Reading substitutions in an antibody designed against a YlxR domain

The target is a YlxR domain-containing protein from Bacillota, possibly just one domain of it: MKVRKMPLRKCIGCMESKPKKELIRIVRSKDGEMKLDVTGKSAGRGAYICNDMDCFKKMHKKKGLNKAFQQEVDEAIYKQLQEELIKNGE

The starting binder is an antibody Fv: VH: EVQLVESGGGLVQPGRSLTLSCGASGFTFSNYYMHWVRQAPGKGLEWVSGINPSSRLTGYADSVKGRFIISRDNAKNSLYLHMRSLTAEDTALYYCAKDPLSGSSSEEGFKYWGQGTLVTVSS VL: QSVLTQPPSVSAAPGQKVAISCSGSTSDIGYLSVSWYQQFPGTAPKLLLYDNKKRPSGIPDRFSGSKSGTSATLGITGLQTGDEAVYFCSTFDFVDVVSLFGGGTKLTVL

Predicted complex (target, then binder):
Amino acid sequence: MKVRKMPLRKCIGCMESKPKKELIRIVRSKDGEMKLDVTGKSAGRGAYICNDMDCFKKMHKKKGLNKAFQQEVDEAIYKQLQEELIKNGE
Amino acid sequence: EVQLVESGGGLVQPGRSLTLSCGASGFTFSNYYMHWVRQAPGKGLEWVSGINPSSRLTGYADSVKGRFIISRDNAKNSLYLHMRSLTAEDTALYYCAKDPLSGSSSEEGFKYWGQGTLVTVSS
Amino acid sequence: QSVLTQPPSVSAAPGQKVAISCSGSTSDIGYLSVSWYQQFPGTAPKLLLYDNKKRPSGIPDRFSGSKSGTSATLGITGLQTGDEAVYFCSTFDFVDVVSLFGGGTKLTVL
Repeated sequence: MKVRKMPLRKCIGCMESKPKKELIRIVRSKDGEMKLDVTGKSAGRGAYICNDMDCFKKMHKKKGLNKAFQQEVDEAIYKQLQEELIKNGE
Repeated sequence: EVQLVESGGGLVQPGRSLTLSCGASGFTFSNYYMHWVRQAPGKGLEWVSGINPSSRLTGYADSVKGRFIISRDNAKNSLYLHMRSLTAEDTALYYCAKDPLSGSSSEEGFKYWGQGTLVTVSS
Repeated sequence: QSVLTQPPSVSAAPGQKVAISCSGSTSDIGYLSVSWYQQFPGTAPKLLLYDNKKRPSGIPDRFSGSKSGTSATLGITGLQTGDEAVYFCSTFDFVDVVSLFGGGTKLTVL
């Protein structure tokens, strides 16, 4: 019986490695905008986070998007992504 | 043009309840965090409470936690503050304020606050 | 309870410049965006700056802002007598939904 290796990604909030499908992908577009990538189809570099407001809080306090994308990230972008995460959990 | 108009203030006795309202116009109300901020006579600004666009997140200053409830009705462009167990220390001018941290502003102006509604808690 | 610290007053002559400081902890200011408000006697506060340094439409560029570590600064150049007001700094943690205001700084233009 062949064992399938599930791709793992690290949550930028809790820093635990989890199956990619259990995480929400955050992607940066070439415009510099960031958004949730719920389909997983967007091209480019992504960061992953649990669908969990506690993980978002941990990530925000340590500027996790700044680190993941190696740039300054405005608070307005963090706020936008929080609202997208809330909407996704409805 | 952005307008925020508070109402519902007045003279109340300690221990009583009062509900403040804020009518908003001139911006997409449902996109913004909204706040109540108060100012006692001759004093500085004190944040009271805030609420996110969907009402899923609310916050309160320690001085009002458990006594005040913030709510909003996005269909009516309205923000509310339900105040209970009022004390003399709640006497203040209460402002409705739009959170400034948003993407862009397409309108000229400095009016991100209403003019306030006065609450006086006295025997 | 956390607080943002501002000097109670500052003064300068017309045409000069002034800086108003706002300081706090890493959690109260260091991680968060700073907004600045102007309040004239008997009026509602007015937003001067948000996101540390961005000006809303209609605010002249002689108002500027910066943040370094746990301290933020409102700079005003070309002082006018009409700038005499109280200035407040503020932060908002939109994740925890907690906001703070500084105690305010009274600017006197002499």

The site is mostly helical, spanning one stretch from M53 to K61 and another from D74 to E90. Target residues carry no prefix, while H: and L: mark the antibody's heavy and light chains, each numbered sequentially. At the start, the heavy chain meets K79, Q82, E83, I86 and E90, and the light chain lies mainly along F56 to K61, with reach toward D74, Y78, K79 and Q82. Every structure and outcome here is a computed prediction, untested by experiment. Each mutant is made from the current lead and compared with it.

Is the L:V95→Y mutant a stronger binder than the starting design? Yes, it is predicted to be stronger and becomes the current lead. This CDR-L3 valine rests against F56 and K57. Tyrosine keeps those contacts, extends to M53, H60 and Q82, and hydrogen bonds to H60, so a large ring with a polar tip seems to suit this partly greasy surface. Nearby, L:D93 gains a salt bridge to K57, while L:D96 stops packing against it.

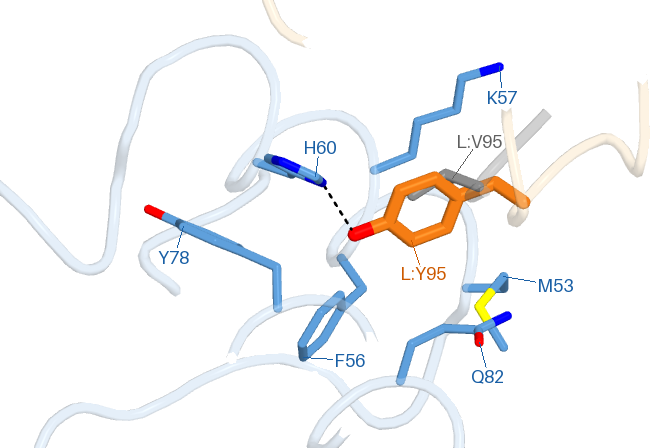
L:V95→Y beside M53, F56, K57 and H60, with the old side chain gray, the new one orange and target residues blue. These views use one predicted model apiece and draw its polar contacts as dashes; a bond that most other predictions lack is treated as absent in the text.

Are L:Y31→I, L:F94→D, L:Y95→N and L:D96→N together beneficial, detrimental or neutral? Highly detrimental, by prediction, with no reliable placement on the target. They remove the rings lying against K61, Y78 and H60, along with a charge paired with K57. Lost aromatic surface is a plausible cause, though the substitutions cannot be judged separately.

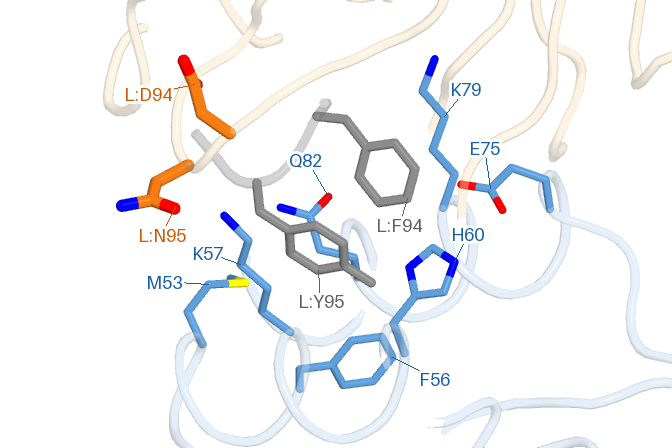
L:Y95→N and L:F94→D laid onto the earlier pose, near target F56, H60, K79 and Q82.

With L:D93→S, would you expect a stronger or weaker binder? Weaker, in the model, and the pose becomes uncertain. Serine cannot replace this CDR-L3 aspartate's salt bridge to K57, although the aspartate may also help shape the loop.

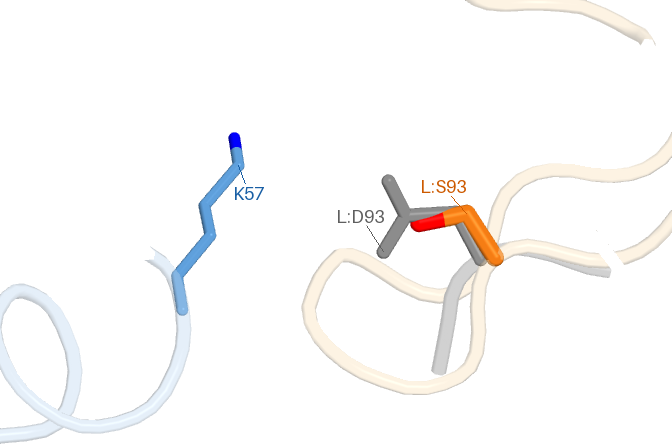
L:D93→S near target K57.

Would the H:P53→L mutant bind less well than the current lead? No, it is predicted to bind far better, and it is carried forward. Both residues sit against E83 from CDR-H2, so the direct contact explains little. Leaving proline may let the loop settle differently: H:L57 now reaches M53 and L:S33 hydrogen bonds to E75, while a few contacts fade, including the bond from H:Y33 to Q82.

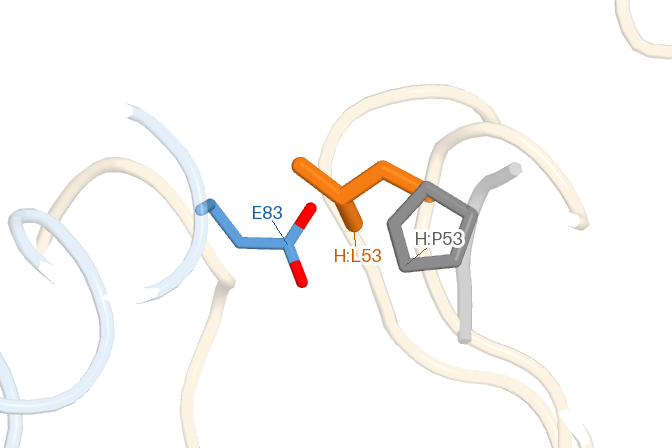
H:P53→L beside target E83.

Do H:R56→N, H:L101→P, H:S102→D and H:S104→G weaken or strengthen the association? They greatly weaken the predicted association and leave no dependable pose. H:R56 contacts I86, whereas the serines contribute little directly. H:L101 in CDR-H3 lies against E75 and makes a backbone hydrogen bond to K79, which proline could disturb, but that is only one suspect.

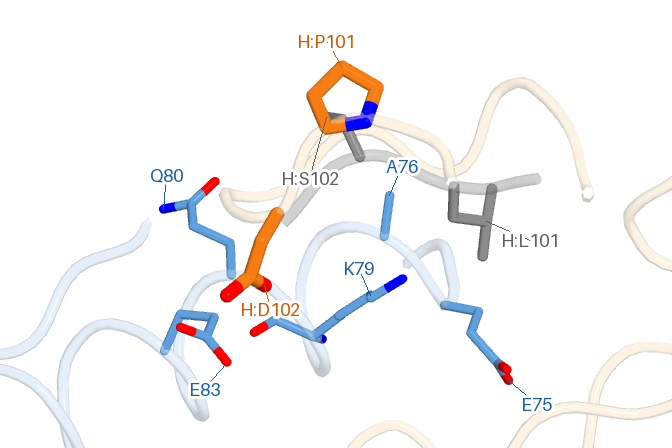
H:L101→P and H:S102→D laid onto the earlier pose, near target E75, A76 and K79.

Does the mutant with H:L53→P, H:R56→G and L:Y95→V bind more strongly than the current lead? No, it is expected to be far weaker, and its position is unresolved. It undoes both earlier gains and removes the arginine lying against I86, so the glycine's own effect is unknown.

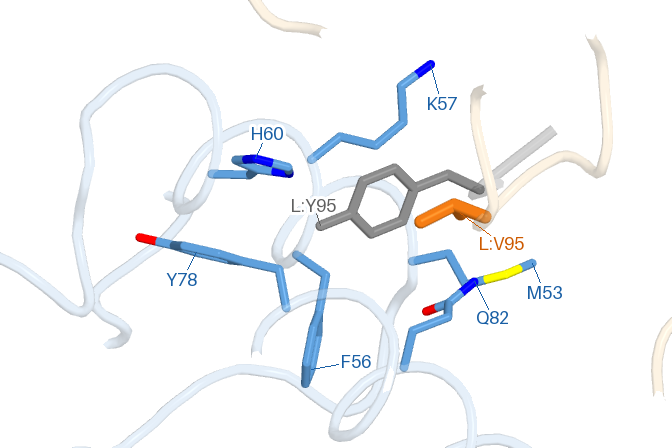
L:Y95→V laid onto the earlier pose, near target F56, K57, H60 and Q82.

Which word fits H:S102→E: beneficial, detrimental or neutral? Strongly detrimental, as computed. This CDR-H3 serine only grazes K79, and glutamate only grazes A76 and K79, forming no salt bridge. H:L57 loses M53 and L:S33 loses its backbone bond to E75, while H:Y33 regains Q82. These small shifts hardly explain so large a drop.

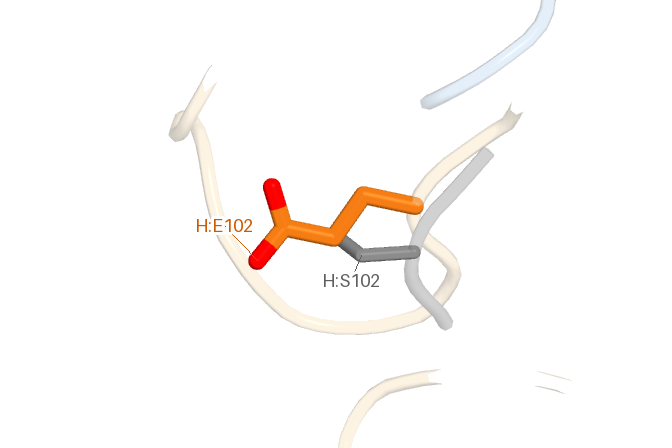
H:S102→E, with no target residue close enough to be drawn.

If H:Y33→P is made, is the result a stronger or weaker binder? Much weaker, the prediction says, with no trustworthy pose. This CDR-H1 tyrosine lies across K79 and E83 and hydrogen bonds to E83. Proline offers neither the broad ring nor the hydroxyl, and may also distort the backbone.

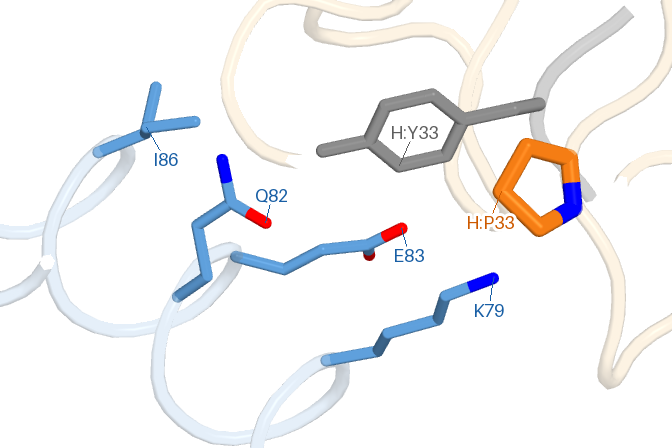
H:Y33→P near target K79, Q82 and E83.

Would H:S102→E, H:G103→N, H:F110→S and L:D96→E together bind less well than the current lead? No, this mutant is predicted to bind better and becomes the lead. Where glycine merely brushes the helix, H:N103 nestles against A76 and hydrogen bonds to Q80. L:E96 preserves the K57 salt bridge, and H:110 stays clear of the target. Elsewhere H:L101 regains packing against K79 and L:Y95 against M53, while some light-chain contacts loosen. The asparagine is an appealing explanation but is not isolated. Notice that H:S102→E, costly alone, is tolerated in this company.

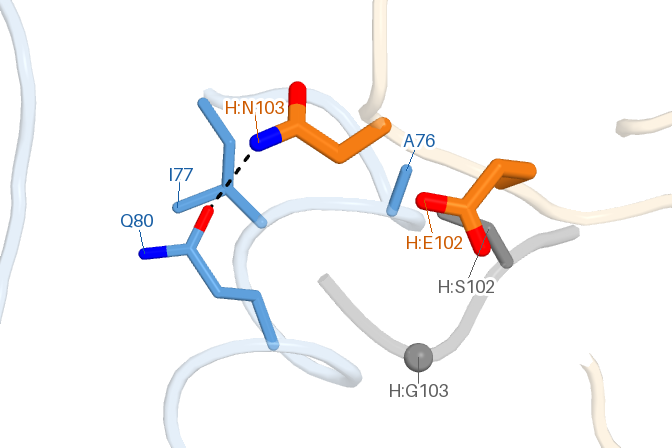
H:G103→N and H:S102→E near target A76, I77 and Q80, with the old binder laid onto the new pose.

Does H:R56→S weaken or strengthen the association? Neither, in the model, so the lead keeps arginine. Its long side chain lies along I86 and E90, while serine just skims I86, and the bridge from L:D93 to K57 also disappears. Those contacts appear dispensable here.

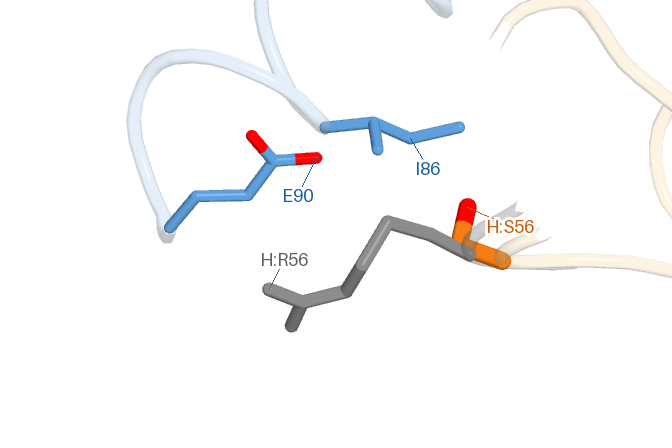
H:R56→S near target I86 and E90.

Is the H:D99→E mutant a stronger binder than the current lead? No, it is predicted to be far weaker. Aspartate in CDR-H3 forms a salt bridge with K79, but glutamate scarcely reaches a contact with it. The charge is unchanged, so the extra methylene probably puts the carboxylate out of position.

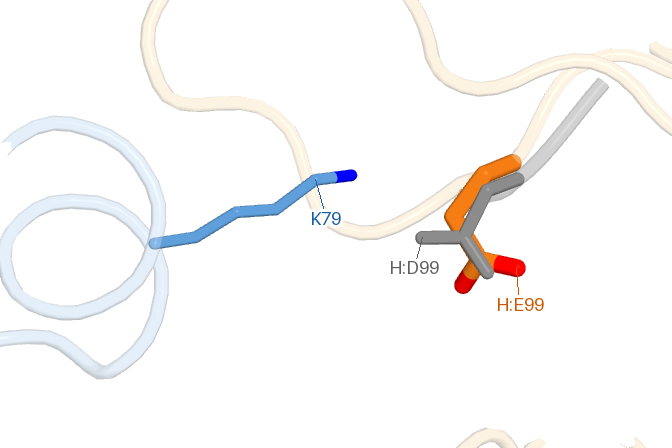
H:D99→E beside target K79.

Is the combination of H:D99→E, L:Y31→D, L:D93→E and L:Y95→R beneficial, detrimental or neutral? Very detrimental in the calculation, which finds no convincing pose. It includes the glutamate that is costly alone, removes the ring against K61 and lengthens an acid paired with K57. Arginine at L:95 would also bring positive charge near K57. The blame cannot be divided.

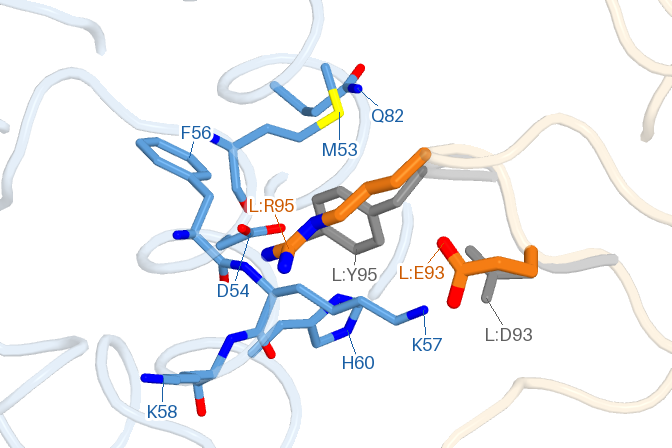
L:Y95→R and L:D93→E laid onto the earlier pose, near target F56, K57 and H60.

Would you call the mutant with H:N52→G, L:D51→N and L:E96→T a stronger or weaker binder? Much weaker, by prediction. In CDR-L2, asparagine turns a like-charge encounter with D74 into a hydrogen bond. However, H:52 loses its hydrogen bond to E83, L:96 loses its salt bridge to K57, and H:R56 slips off I86. Those losses probably outweigh any local relief.

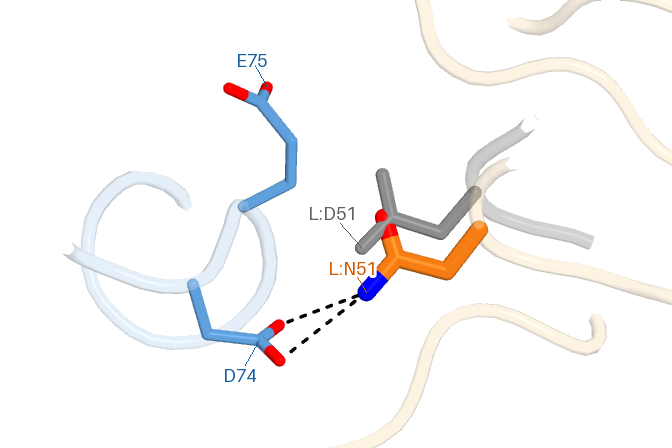
L:D51→N beside target D74 and E75.

Would H:N31→R, H:L57→R and L:G30→D together bind less well than the current lead? No, the mutant is expected to bind better, and all three are kept. H:R57 lies against I86 as leucine does, while the other two positions make no lasting target contact. H:R56 gains a salt bridge to E90 as L:D93 loses its own to K57. Added positive charge near the acidic E83 and E90 may help, but no single substitution can be credited.

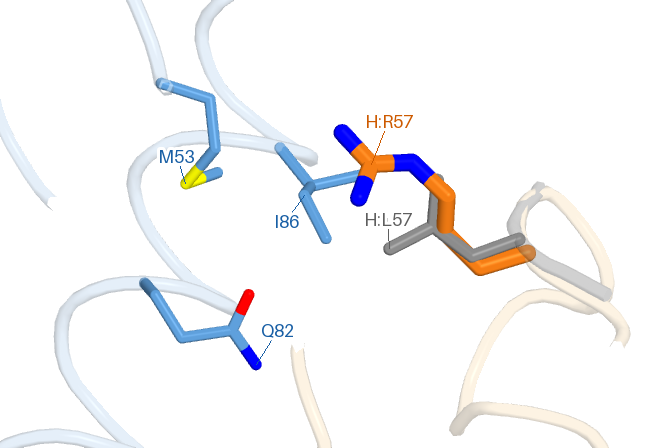
H:L57→R near target M53, Q82 and I86.

Does L:S33→T weaken or strengthen the association? Neither, as modelled, and serine stays. Threonine's extra methyl turns a glancing CDR-L1 contact with E75 into closer packing, which apparently adds little beside this charged residue.

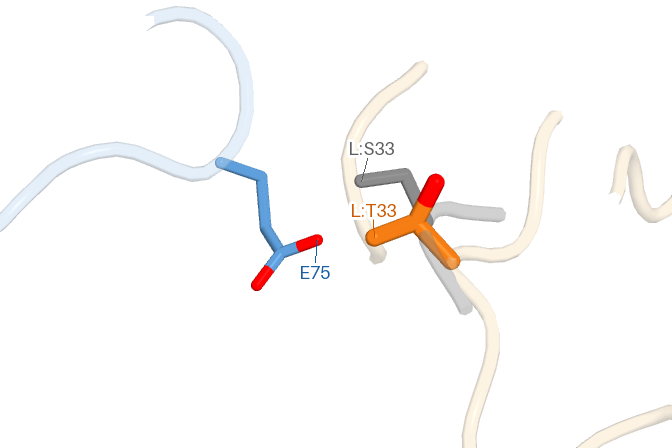
L:S33→T beside target E75.

Do H:Y33→R, H:N103→L and L:D51→N make a stronger binder than the current lead? No, the prediction is far weaker, without a settled pose. The tyrosine's hydrogen bonds to Q82 and E83 are at stake, and arginine would sit near the like-charged K79. Leucine cannot hydrogen bond to Q80. Either could contribute, and the effect of L:N51 near D74 again cannot be separated.

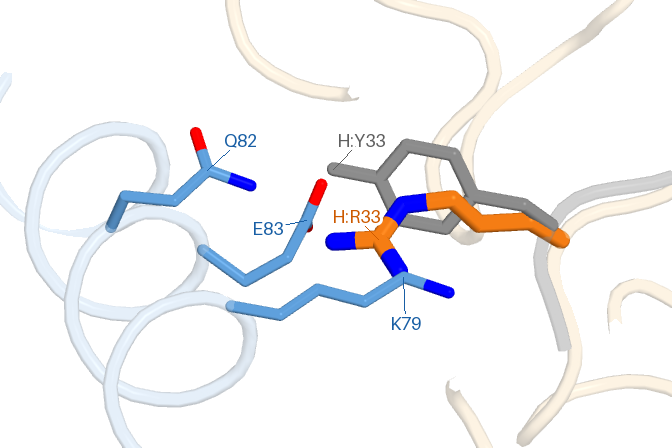
H:Y33→R laid onto the earlier pose, near target K79, Q82 and E83.

Are H:R56→G, H:D99→E, H:E102→F and H:N103→R beneficial, detrimental or neutral as a set? Severely detrimental, the model suggests, and the pose is unreliable. They remove the E90 salt bridge and put bulky side chains beside A76 and Q80. H:D99→E, which alone breaks the K79 bridge, could account for the drop without them.

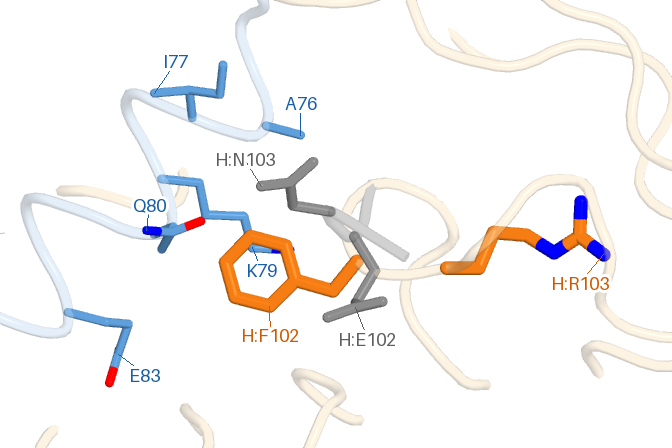
H:N103→R and H:E102→F laid onto the earlier pose, near target A76, K79 and Q80.

With H:L53→H, is the result a stronger or weaker binder? Much weaker, as predicted. Histidine still rests against E83, and the only contact lost is between L:F94 and Y78, so the contacts say little about why. Leucine may simply fit this loop better than either proline or histidine.

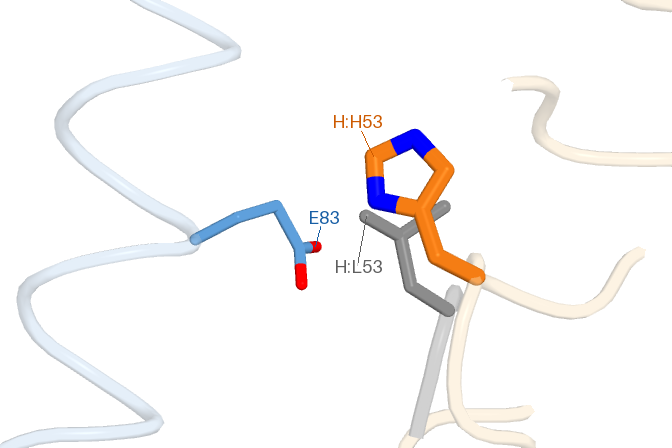
H:L53→H beside target E83.

The best design overall carries H:N31→R, H:P53→L, H:L57→R, H:S102→E, H:G103→N, H:F110→S, L:G30→D, L:V95→Y and L:D96→E. It has a confidently modelled interface and is predicted to bind far better than the start.

Its sequence is: VH: EVQLVESGGGLVQPGRSLTLSCGASGFTFSRYYMHWVRQAPGKGLEWVSGINLSSRRTGYADSVKGRFIISRDNAKNSLYLHMRSLTAEDTALYYCAKDPLENSSSEEGSKYWGQGTLVTVSS VL: QSVLTQPPSVSAAPGQKVAISCSGSTSDIDYLSVSWYQQFPGTAPKLLLYDNKKRPSGIPDRFSGSKSGTSATLGITGLQTGDEAVYFCSTFDFYEVVSLFGGGTKLTVL

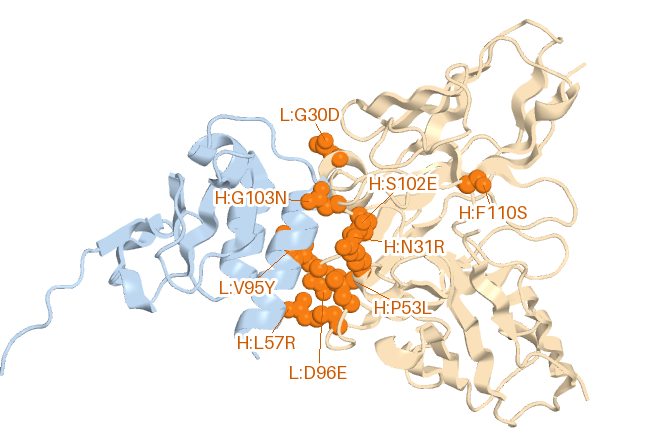
The final complex, with the target pale blue, the binder pale orange and side chains that differ from the start as orange spheres.

What does this target want from a binder? The predictions favor a short acid at H:99 to pair with K79, tyrosine at H:33 to cover K79 and E83, leucine at H:53 against E83, and tyrosine at L:95 across F56, K57 and H60. With less direct evidence, they favor an aromatic L:94 against Y78, a leucine at H:101 by K79, asparagines at H:52 and H:103 for E83 and Q80, and acids at L:93 and L:96 near K57. H:56 and L:33 show some tolerance. The predictions argue against lengthening H:D99, putting proline at H:33, stripping the CDR-L3 rings, and assuming that a substitution behaves the same alone as in company.